A tryptophan set in a helix is the landmark of this site on the DUF4031 domain-containing protein from Kordiimonas, a surface mixing aromatic and charged side chains. The binder is a nanobody of 123 residues.

Target sequence: MAIFIDPPLHWGHRFGPSSHLLSDLPGLDGTCELTAFGHDIGLMPGWLQYQGRDKEHYDLFGPRINWAVEAGAVVVHRRELVKIIRQKRVFYLSAEMGPHSPSGEMV

Starting nanobody: EVQLVESGGGLVQPGRSLTLSCAASGFTSNITGVGWYRQAPGKQRELVAAIIGRRIIYADSVKGRFTISRDNAKNSIYLQMNSLRPEDTALYYCAIELPSSDSRFKGAVDIYWGQGTQVTVSS

Predicted complex (target, then binder):
């Protein structure tokens, strides 16, 4: 179980380059792992995006990118993050299609 | 308006101690990080110590001699400097991080700086 980060990209805004920080675990275990890691590097809970979904992540700016790596985040290429998101999507789709899934939406 | 006021600098002999203080005011959001930086003449500003989340960070050159602390009730930041050396001579800046007010960039912070307090270590 690990926390992953991609190399930073620069978009011309005043906060400089940014990276994405996410857990490879789906569900509540992943949310807890990611938010605990984020707390250690000074991320507020309200900055978490897509909580409880496959794309759940923090955006990191400036020195927090380096602090995340120092704290043990594994640097991977953006495409590997996409693979992790796809794997987590399978978990969340399975949860939606359980015997007590809301509404008639089937995928 | 965010204001940071440093105090406690001065001229001291090598081996002595100083305590720097920083009072922060003029904001309603939570401080997400605090730090002390220093700049010697002709050099770049460098991090001395910071508290960010649960991490406490020290520059290698000051580890074991300097201690950063904060008092959240007073919005005050402190730097205890022991066993001072001539190499510690610099202008010391207090800094705080506040969340950016721009909701498009969740996780971005703005850094606010004091004007600095001079520390001179000389015999």
């Amino acid at each position: 179980m690990a926390i992953f980060i991609d190399p930073p990209l620069h978009w011309g805004h005043r906060f400089g380059p940014s990276s994405h920080l996410l857990s490879d675990l789906p569900g509540l275990d992943g949310t807890c792992e990611l938010t605990a890691f984020g707390h250690d590097i000074g991320l507020m809970p309200g900055w978490l995006q897509y909580q409880g979904r496959d794309k759940e992540h923090y955006d990191l700016f400036g020195p927090r990118i380096n602090w995340a790596v120092e704290a043990g985040a594994v640097v991977v290429h953006r495409r590997e993050l996409v693979k992790i998101i796809r794997q987590k999507r399978v978990f969340y789709l399975s949860a939606e299609m359980g015997p007590h899934s809301p509404s008639g939406e089937m995928v | 308006e965010v204001q940071l006021v440093e105090s406690g600098g001065g001229l001291v002999q090598p081996g002595r101690s100083l305590t720097l203080s920083c009072a922060a005011s003029g904001f309603t959001s939570n401080i997400t990080g605090v730090g002390w930086y220093r700049q010697a003449p002709g050099k770049q500003r460098e991090l001395v110590a910071a508290i960010i989340g649960r991490r406490i960070i020290y520059a290698d050159s000051v580890k074991g001699r300097f201690t950063i602390s904060r008092d959240n009730a007073k919005n005050s930041i402190y730097l205890q400097m022991n066993s001072l050396r001539p190499e510690d001579t610099a202008l010391y800046y207090c800094a705080i991080e506040l969340p950016s007010s721009d909701s498009r960039f969740k996780g971005a912070v703005d850094i606010y700086w004091g004007q600095g307090t001079q520390v001179t270590v000389s015999s």

Every verdict on binding, like every structure here, comes from prediction rather than measurement. Residues are numbered sequentially along each chain, not by an antibody scheme. Each substitution is made in the template, the best nanobody so far.

## Trial 1: Lys106Phe

Problem: Lys106 in CDR3 rests against target Trp47. If we swap in Lys106Phe, does the predicted hold change?

Solution: Yes, the binder loses hold, and the template stays. No reliable bound arrangement emerges, so contacts cannot explain the loss.

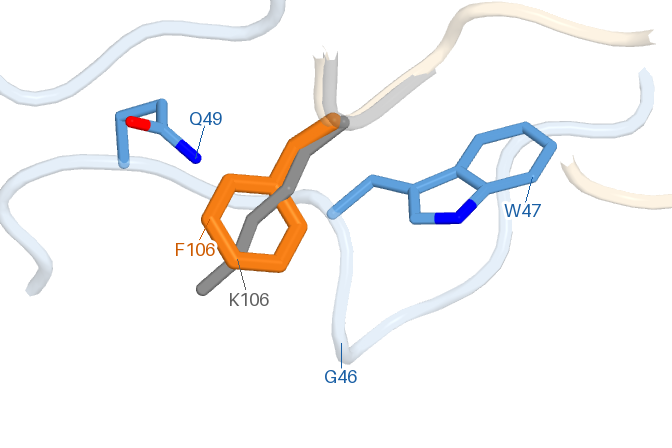
Lys106Phe, with the old side chain gray, the new one orange, and target Gly46, Trp47 and Gln49 blue. These views use one predicted model apiece and draw its polar contacts as dashes; the text follows the consensus of the predictions, so the two can differ.

## Trial 2: Ile57Lys

Problem: Ile57 in CDR2 lies against target Trp67. Is Ile57Lys affinity-enhancing, affinity-reducing or affinity-neutral?

Solution: It is predicted to enhance affinity, and Lys57 joins the template. The lysine forms a salt bridge with target Glu70, and that pairing of opposite charges probably supplies the gain.

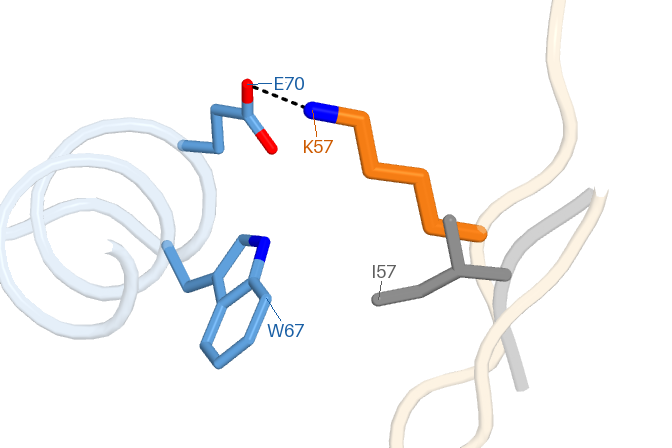
Ile57Lys beside target Trp67 and Glu70.

## Trial 3: Gly107Ile

Problem: Gly107 in CDR3 grazes target Trp47, Asp59 and Phe61. Is Gly107Ile predicted to strengthen or weaken binding?

Solution: To weaken it greatly, so glycine stays. The variant cannot be placed with confidence, suggesting too little room for a branched side chain.

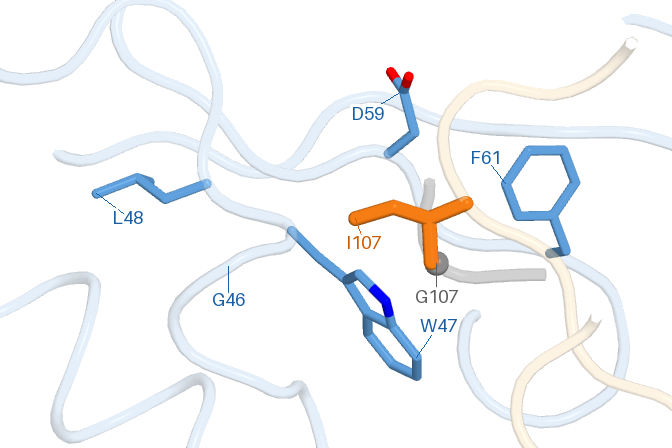
Gly107Ile laid onto the template's pose, near target Trp47, Asp59 and Phe61.

## Trial 4: Ile56Thr

Problem: Ile56 in CDR2 makes no lasting contact with the target. Is binding gained or reduced with Ile56Thr?

Solution: Neither; predicted binding is about the same, and isoleucine stays. Threonine does not engage the target either, which likely explains the tolerance.

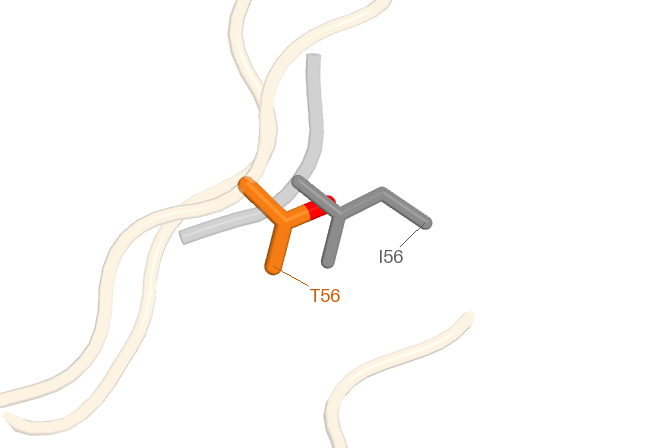
Ile56Thr, with no target residue close enough to draw.

## Trial 5: Arg54Trp

Problem: Arg54 in CDR2 touches target His39 and Asp40, with a hydrogen bond to the first and a backbone-to-backbone one to the second. Does Arg54Trp undermine what the template does well?

Solution: No, it keeps pace in prediction, though it is not adopted. Tryptophan touches both residues and keeps the His39 bond but not the backbone one. Nearby shifts, including a salt bridge from binder Arg55 to target Glu70, may compensate.

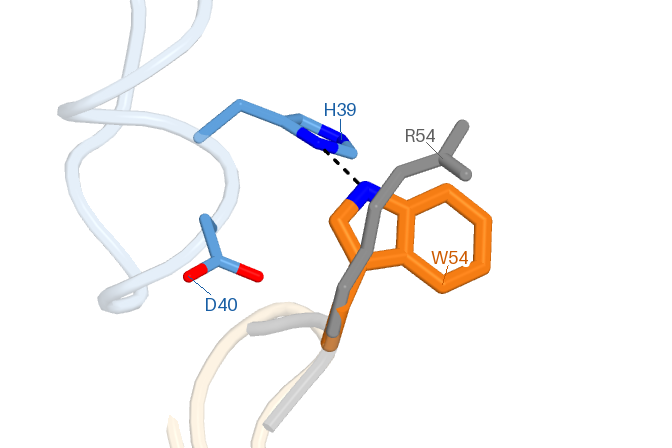
Arg54Trp beside target His39 and Asp40.

## Trial 6: Glu97Arg

Problem: Glu97 in CDR3 forms a salt bridge with target Arg64. With Glu97Arg swapped in, does the binder hold on any differently?

Solution: Yes, its predicted hold is far poorer, so glutamate stays. No dependable complex emerges. Reversing the charge probably turns attraction to Arg64 into repulsion.

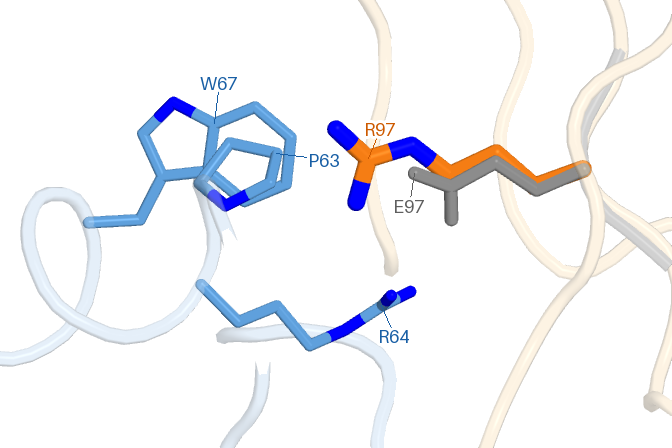
Glu97Arg laid onto the template's pose, near target Pro63, Arg64 and Trp67.

## Trial 7: Gly107Pro

Problem: Binder Gly107 lightly brushes target Trp47, Asp59 and Phe61. How should Gly107Pro be categorised for affinity?

Solution: As strongly affinity-reducing in prediction, and it is dropped. Its placement is uncertain. Proline adds bulk and restricts the backbone, and either could disturb the loop's fit.

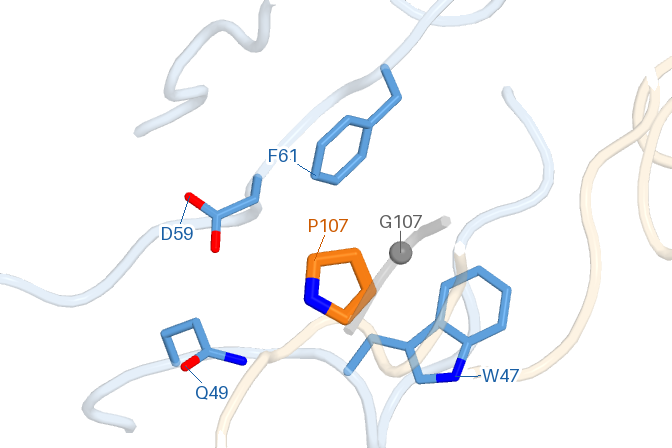
Gly107Pro with target Trp47, Gln49, Asp59 and Phe61.

## Trial 8: Phe105Glu

Problem: Phe105 in CDR3 nestles among target His13, Phe15 and Phe61. Is Phe105Glu expected to strengthen or weaken binding?

Solution: To weaken it, so phenylalanine stays. Glutamate still reaches His13 and Phe15 but loses Phe61 and brings its negative charge near target Asp59. Lost aromatic packing is the likely cost, perhaps compounded by repulsion.

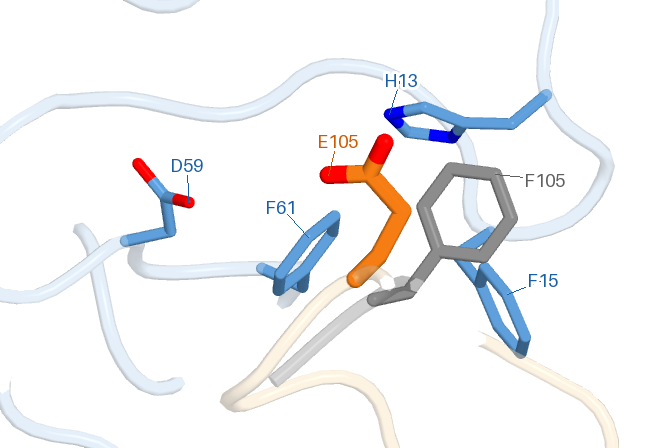
Phe105Glu with target His13, Phe15, Asp59 and Phe61.

## Trial 9: Gly107Trp

Problem: Binder Gly107 only just reaches target Asp59 and the aromatic residues Trp47 and Phe61. Is predicted binding gained or reduced with Gly107Trp?

Solution: Sharply reduced, and the template stands. No trustworthy bound structure results. Aromatic neighbours seem to be no help when a ring has nowhere to fit.

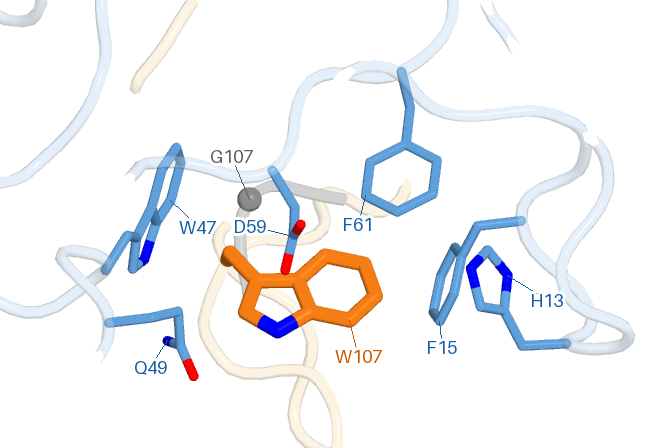
Gly107Trp with target residues including Phe15, Trp47, Asp59 and Phe61.

## Trial 10: Gly53Met

Problem: Gly53 in CDR2 skims the target from His39 to Gly42. Does Gly53Met undermine the template's hold?

Solution: No, computed binding stays level, and glycine is retained. Methionine settles against target Gly42 and Met44, but hydrogen bonds from binder Thr32 to target Arg64 and binder Arg54 to target Asp40 disappear. Gains and losses may cancel.

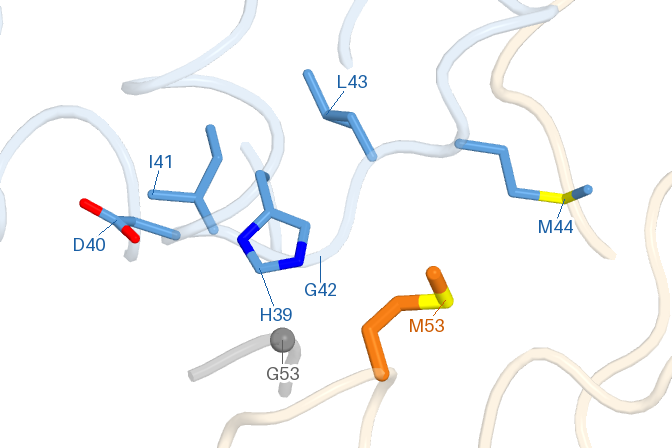
Gly53Met beside the target stretch from His39 to Met44.

## Trial 11: Phe105Lys

Problem: The ring of binder Phe105 meets target His13, Phe15 and Phe61. If we swap in Phe105Lys, does the grip change?

Solution: Yes, the modelled grip loosens, and the substitution is set aside. Lysine, like glutamate, keeps His13 and Phe15 but loses Phe61. Since both charges do worse, the missing ring is the likely common cause.

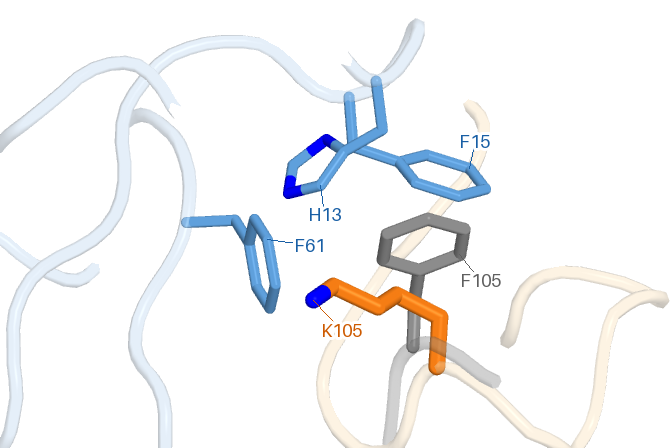
Phe105Lys with target His13, Phe15 and Phe61.

## Trial 12: Gly107Met

Problem: Binder Gly107 has faint contact with target Trp47, Asp59 and Phe61. Does Gly107Met count as enhancing, reducing or neutral for predicted affinity?

Solution: Reducing, by a wide margin, so glycine remains. The bound arrangement is unresolved. That even a flexible side chain fares so badly suggests a need for glycine's small size or backbone freedom.

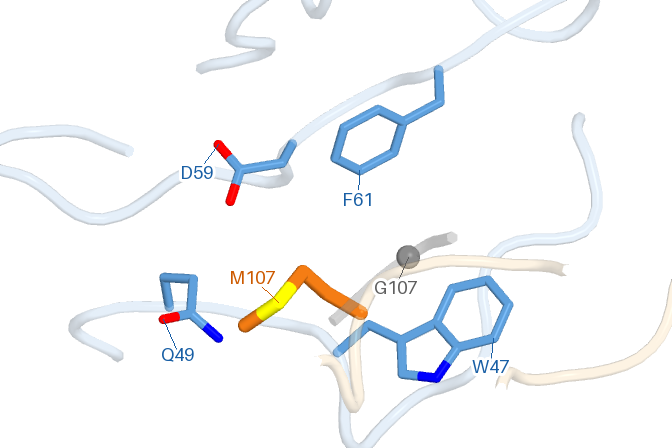
Gly107Met with target Trp47, Gln49, Asp59 and Phe61.

## Trial 13: Lys106Tyr

Problem: Binder Lys106 leans on target Trp47. Is Lys106Tyr predicted to strengthen or weaken binding?

Solution: To weaken it, so lysine stays. Tyrosine touches target Trp47 and Gln49, so the contacts show no obvious defect. Together with the phenylalanine result, this suggests that a flexible, positive side chain suits the spot better than a ring.

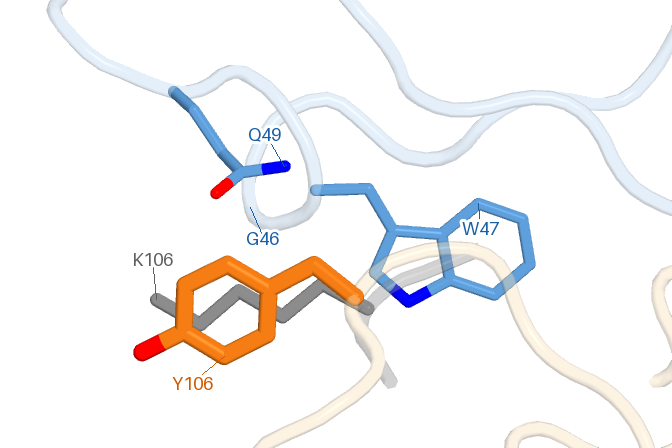
Lys106Tyr beside target Gly46, Trp47 and Gln49.

## Trial 14: Ser100Ala

Problem: Ser100 in CDR3 sits against target Phe15. Is binding gained or reduced with Ser100Ala?

Solution: Neither; the prediction is essentially unchanged, and serine stays. Alanine keeps the Phe15 contact, so the hydroxyl appears dispensable.

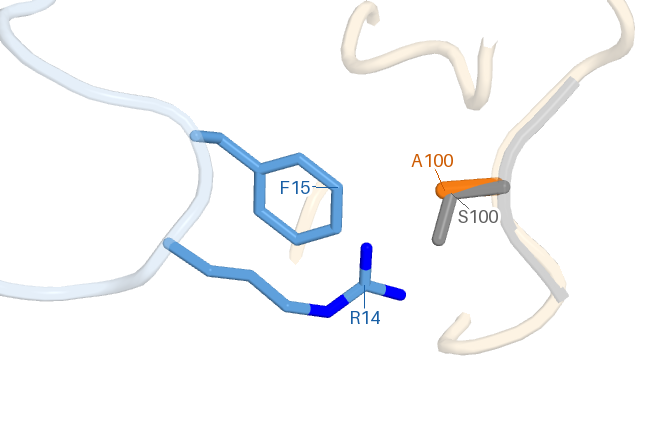
Ser100Ala beside target Arg14 and Phe15.

## Trial 15: Asp110Glu

Problem: Asp110 in CDR3 makes a salt bridge with target Arg14. Does Asp110Glu undermine what the template achieves?

Solution: No, it is predicted to keep pace, and aspartate stays. Glutamate preserves the bridge, suggesting that charge matters more here than exact length.

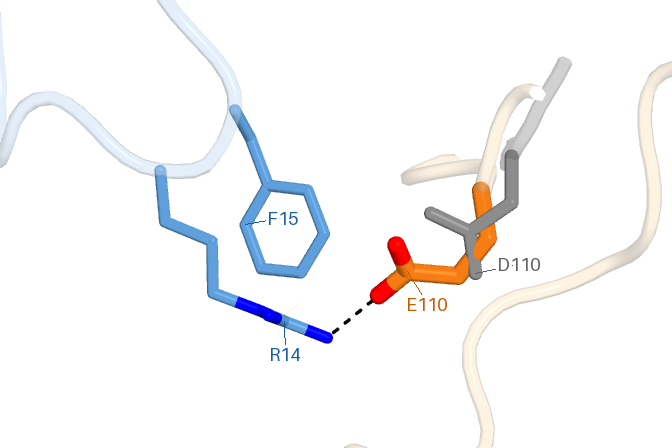
Asp110Glu beside target Arg14 and Phe15.

## Trial 16: Ile52Arg

Problem: Ile52 in CDR2 presses against target Ile41 and Trp67. If we swap in Ile52Arg, does the binder hold on differently?

Solution: Yes, it is predicted to hold on far better, and Arg52 joins the template. Arginine keeps Trp67 and trades Ile41 for target Arg64, despite their like charges. Binder Ala50 and Arg55 also gain contact with target Trp67, and binder Val109 with target Trp47. This broader packing may outweigh the repulsion, though the contacts do not fully explain so large a gain.

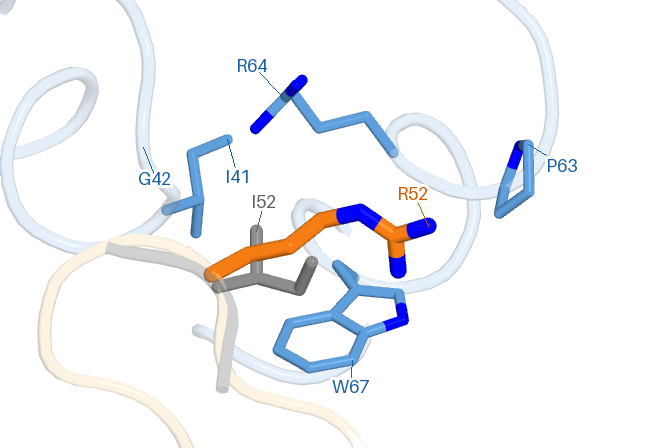
Ile52Arg with target residues including Ile41, Arg64 and Trp67.

## What the target wants

The best design overall carries Ile57Lys and Ile52Arg. Its predicted binding is far better than the starting nanobody's, and its interface is modelled with confidence.

Final nanobody: EVQLVESGGGLVQPGRSLTLSCAASGFTSNITGVGWYRQAPGKQRELVAAIRGRRIKYADSVKGRFTISRDNAKNSIYLQMNSLRPEDTALYYCAIELPSSDSRFKGAVDIYWGQGTQVTVSS

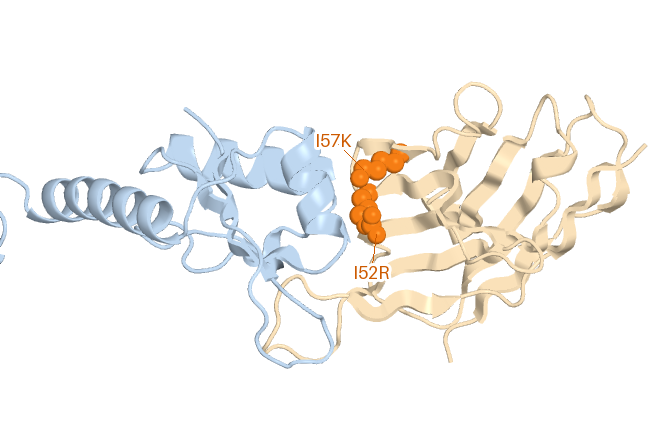
The whole final complex, with the target pale blue, the binder pale orange, and the Ile52Arg and Ile57Lys side chains as orange spheres.

In CDR2, the predictions favor long, positive side chains facing the target helix that carries Trp67: Arg52 against Arg64 and Trp67, and Lys57 paired with Glu70. In CDR3, they favor an acid at 97 for target Arg64, the Phe105 ring among target His13, Phe15 and Phe61, Lys106 against target Trp47, and glycine at 107. Either acid at binder position 110 serves target Arg14.

Binder positions 53, 54, 56 and 100 tolerate the substitutions tried, without predicted benefit. The changes to avoid are charge at 105, aromatic rings at 106 and, above all, charge reversal at 97 or added bulk at 107.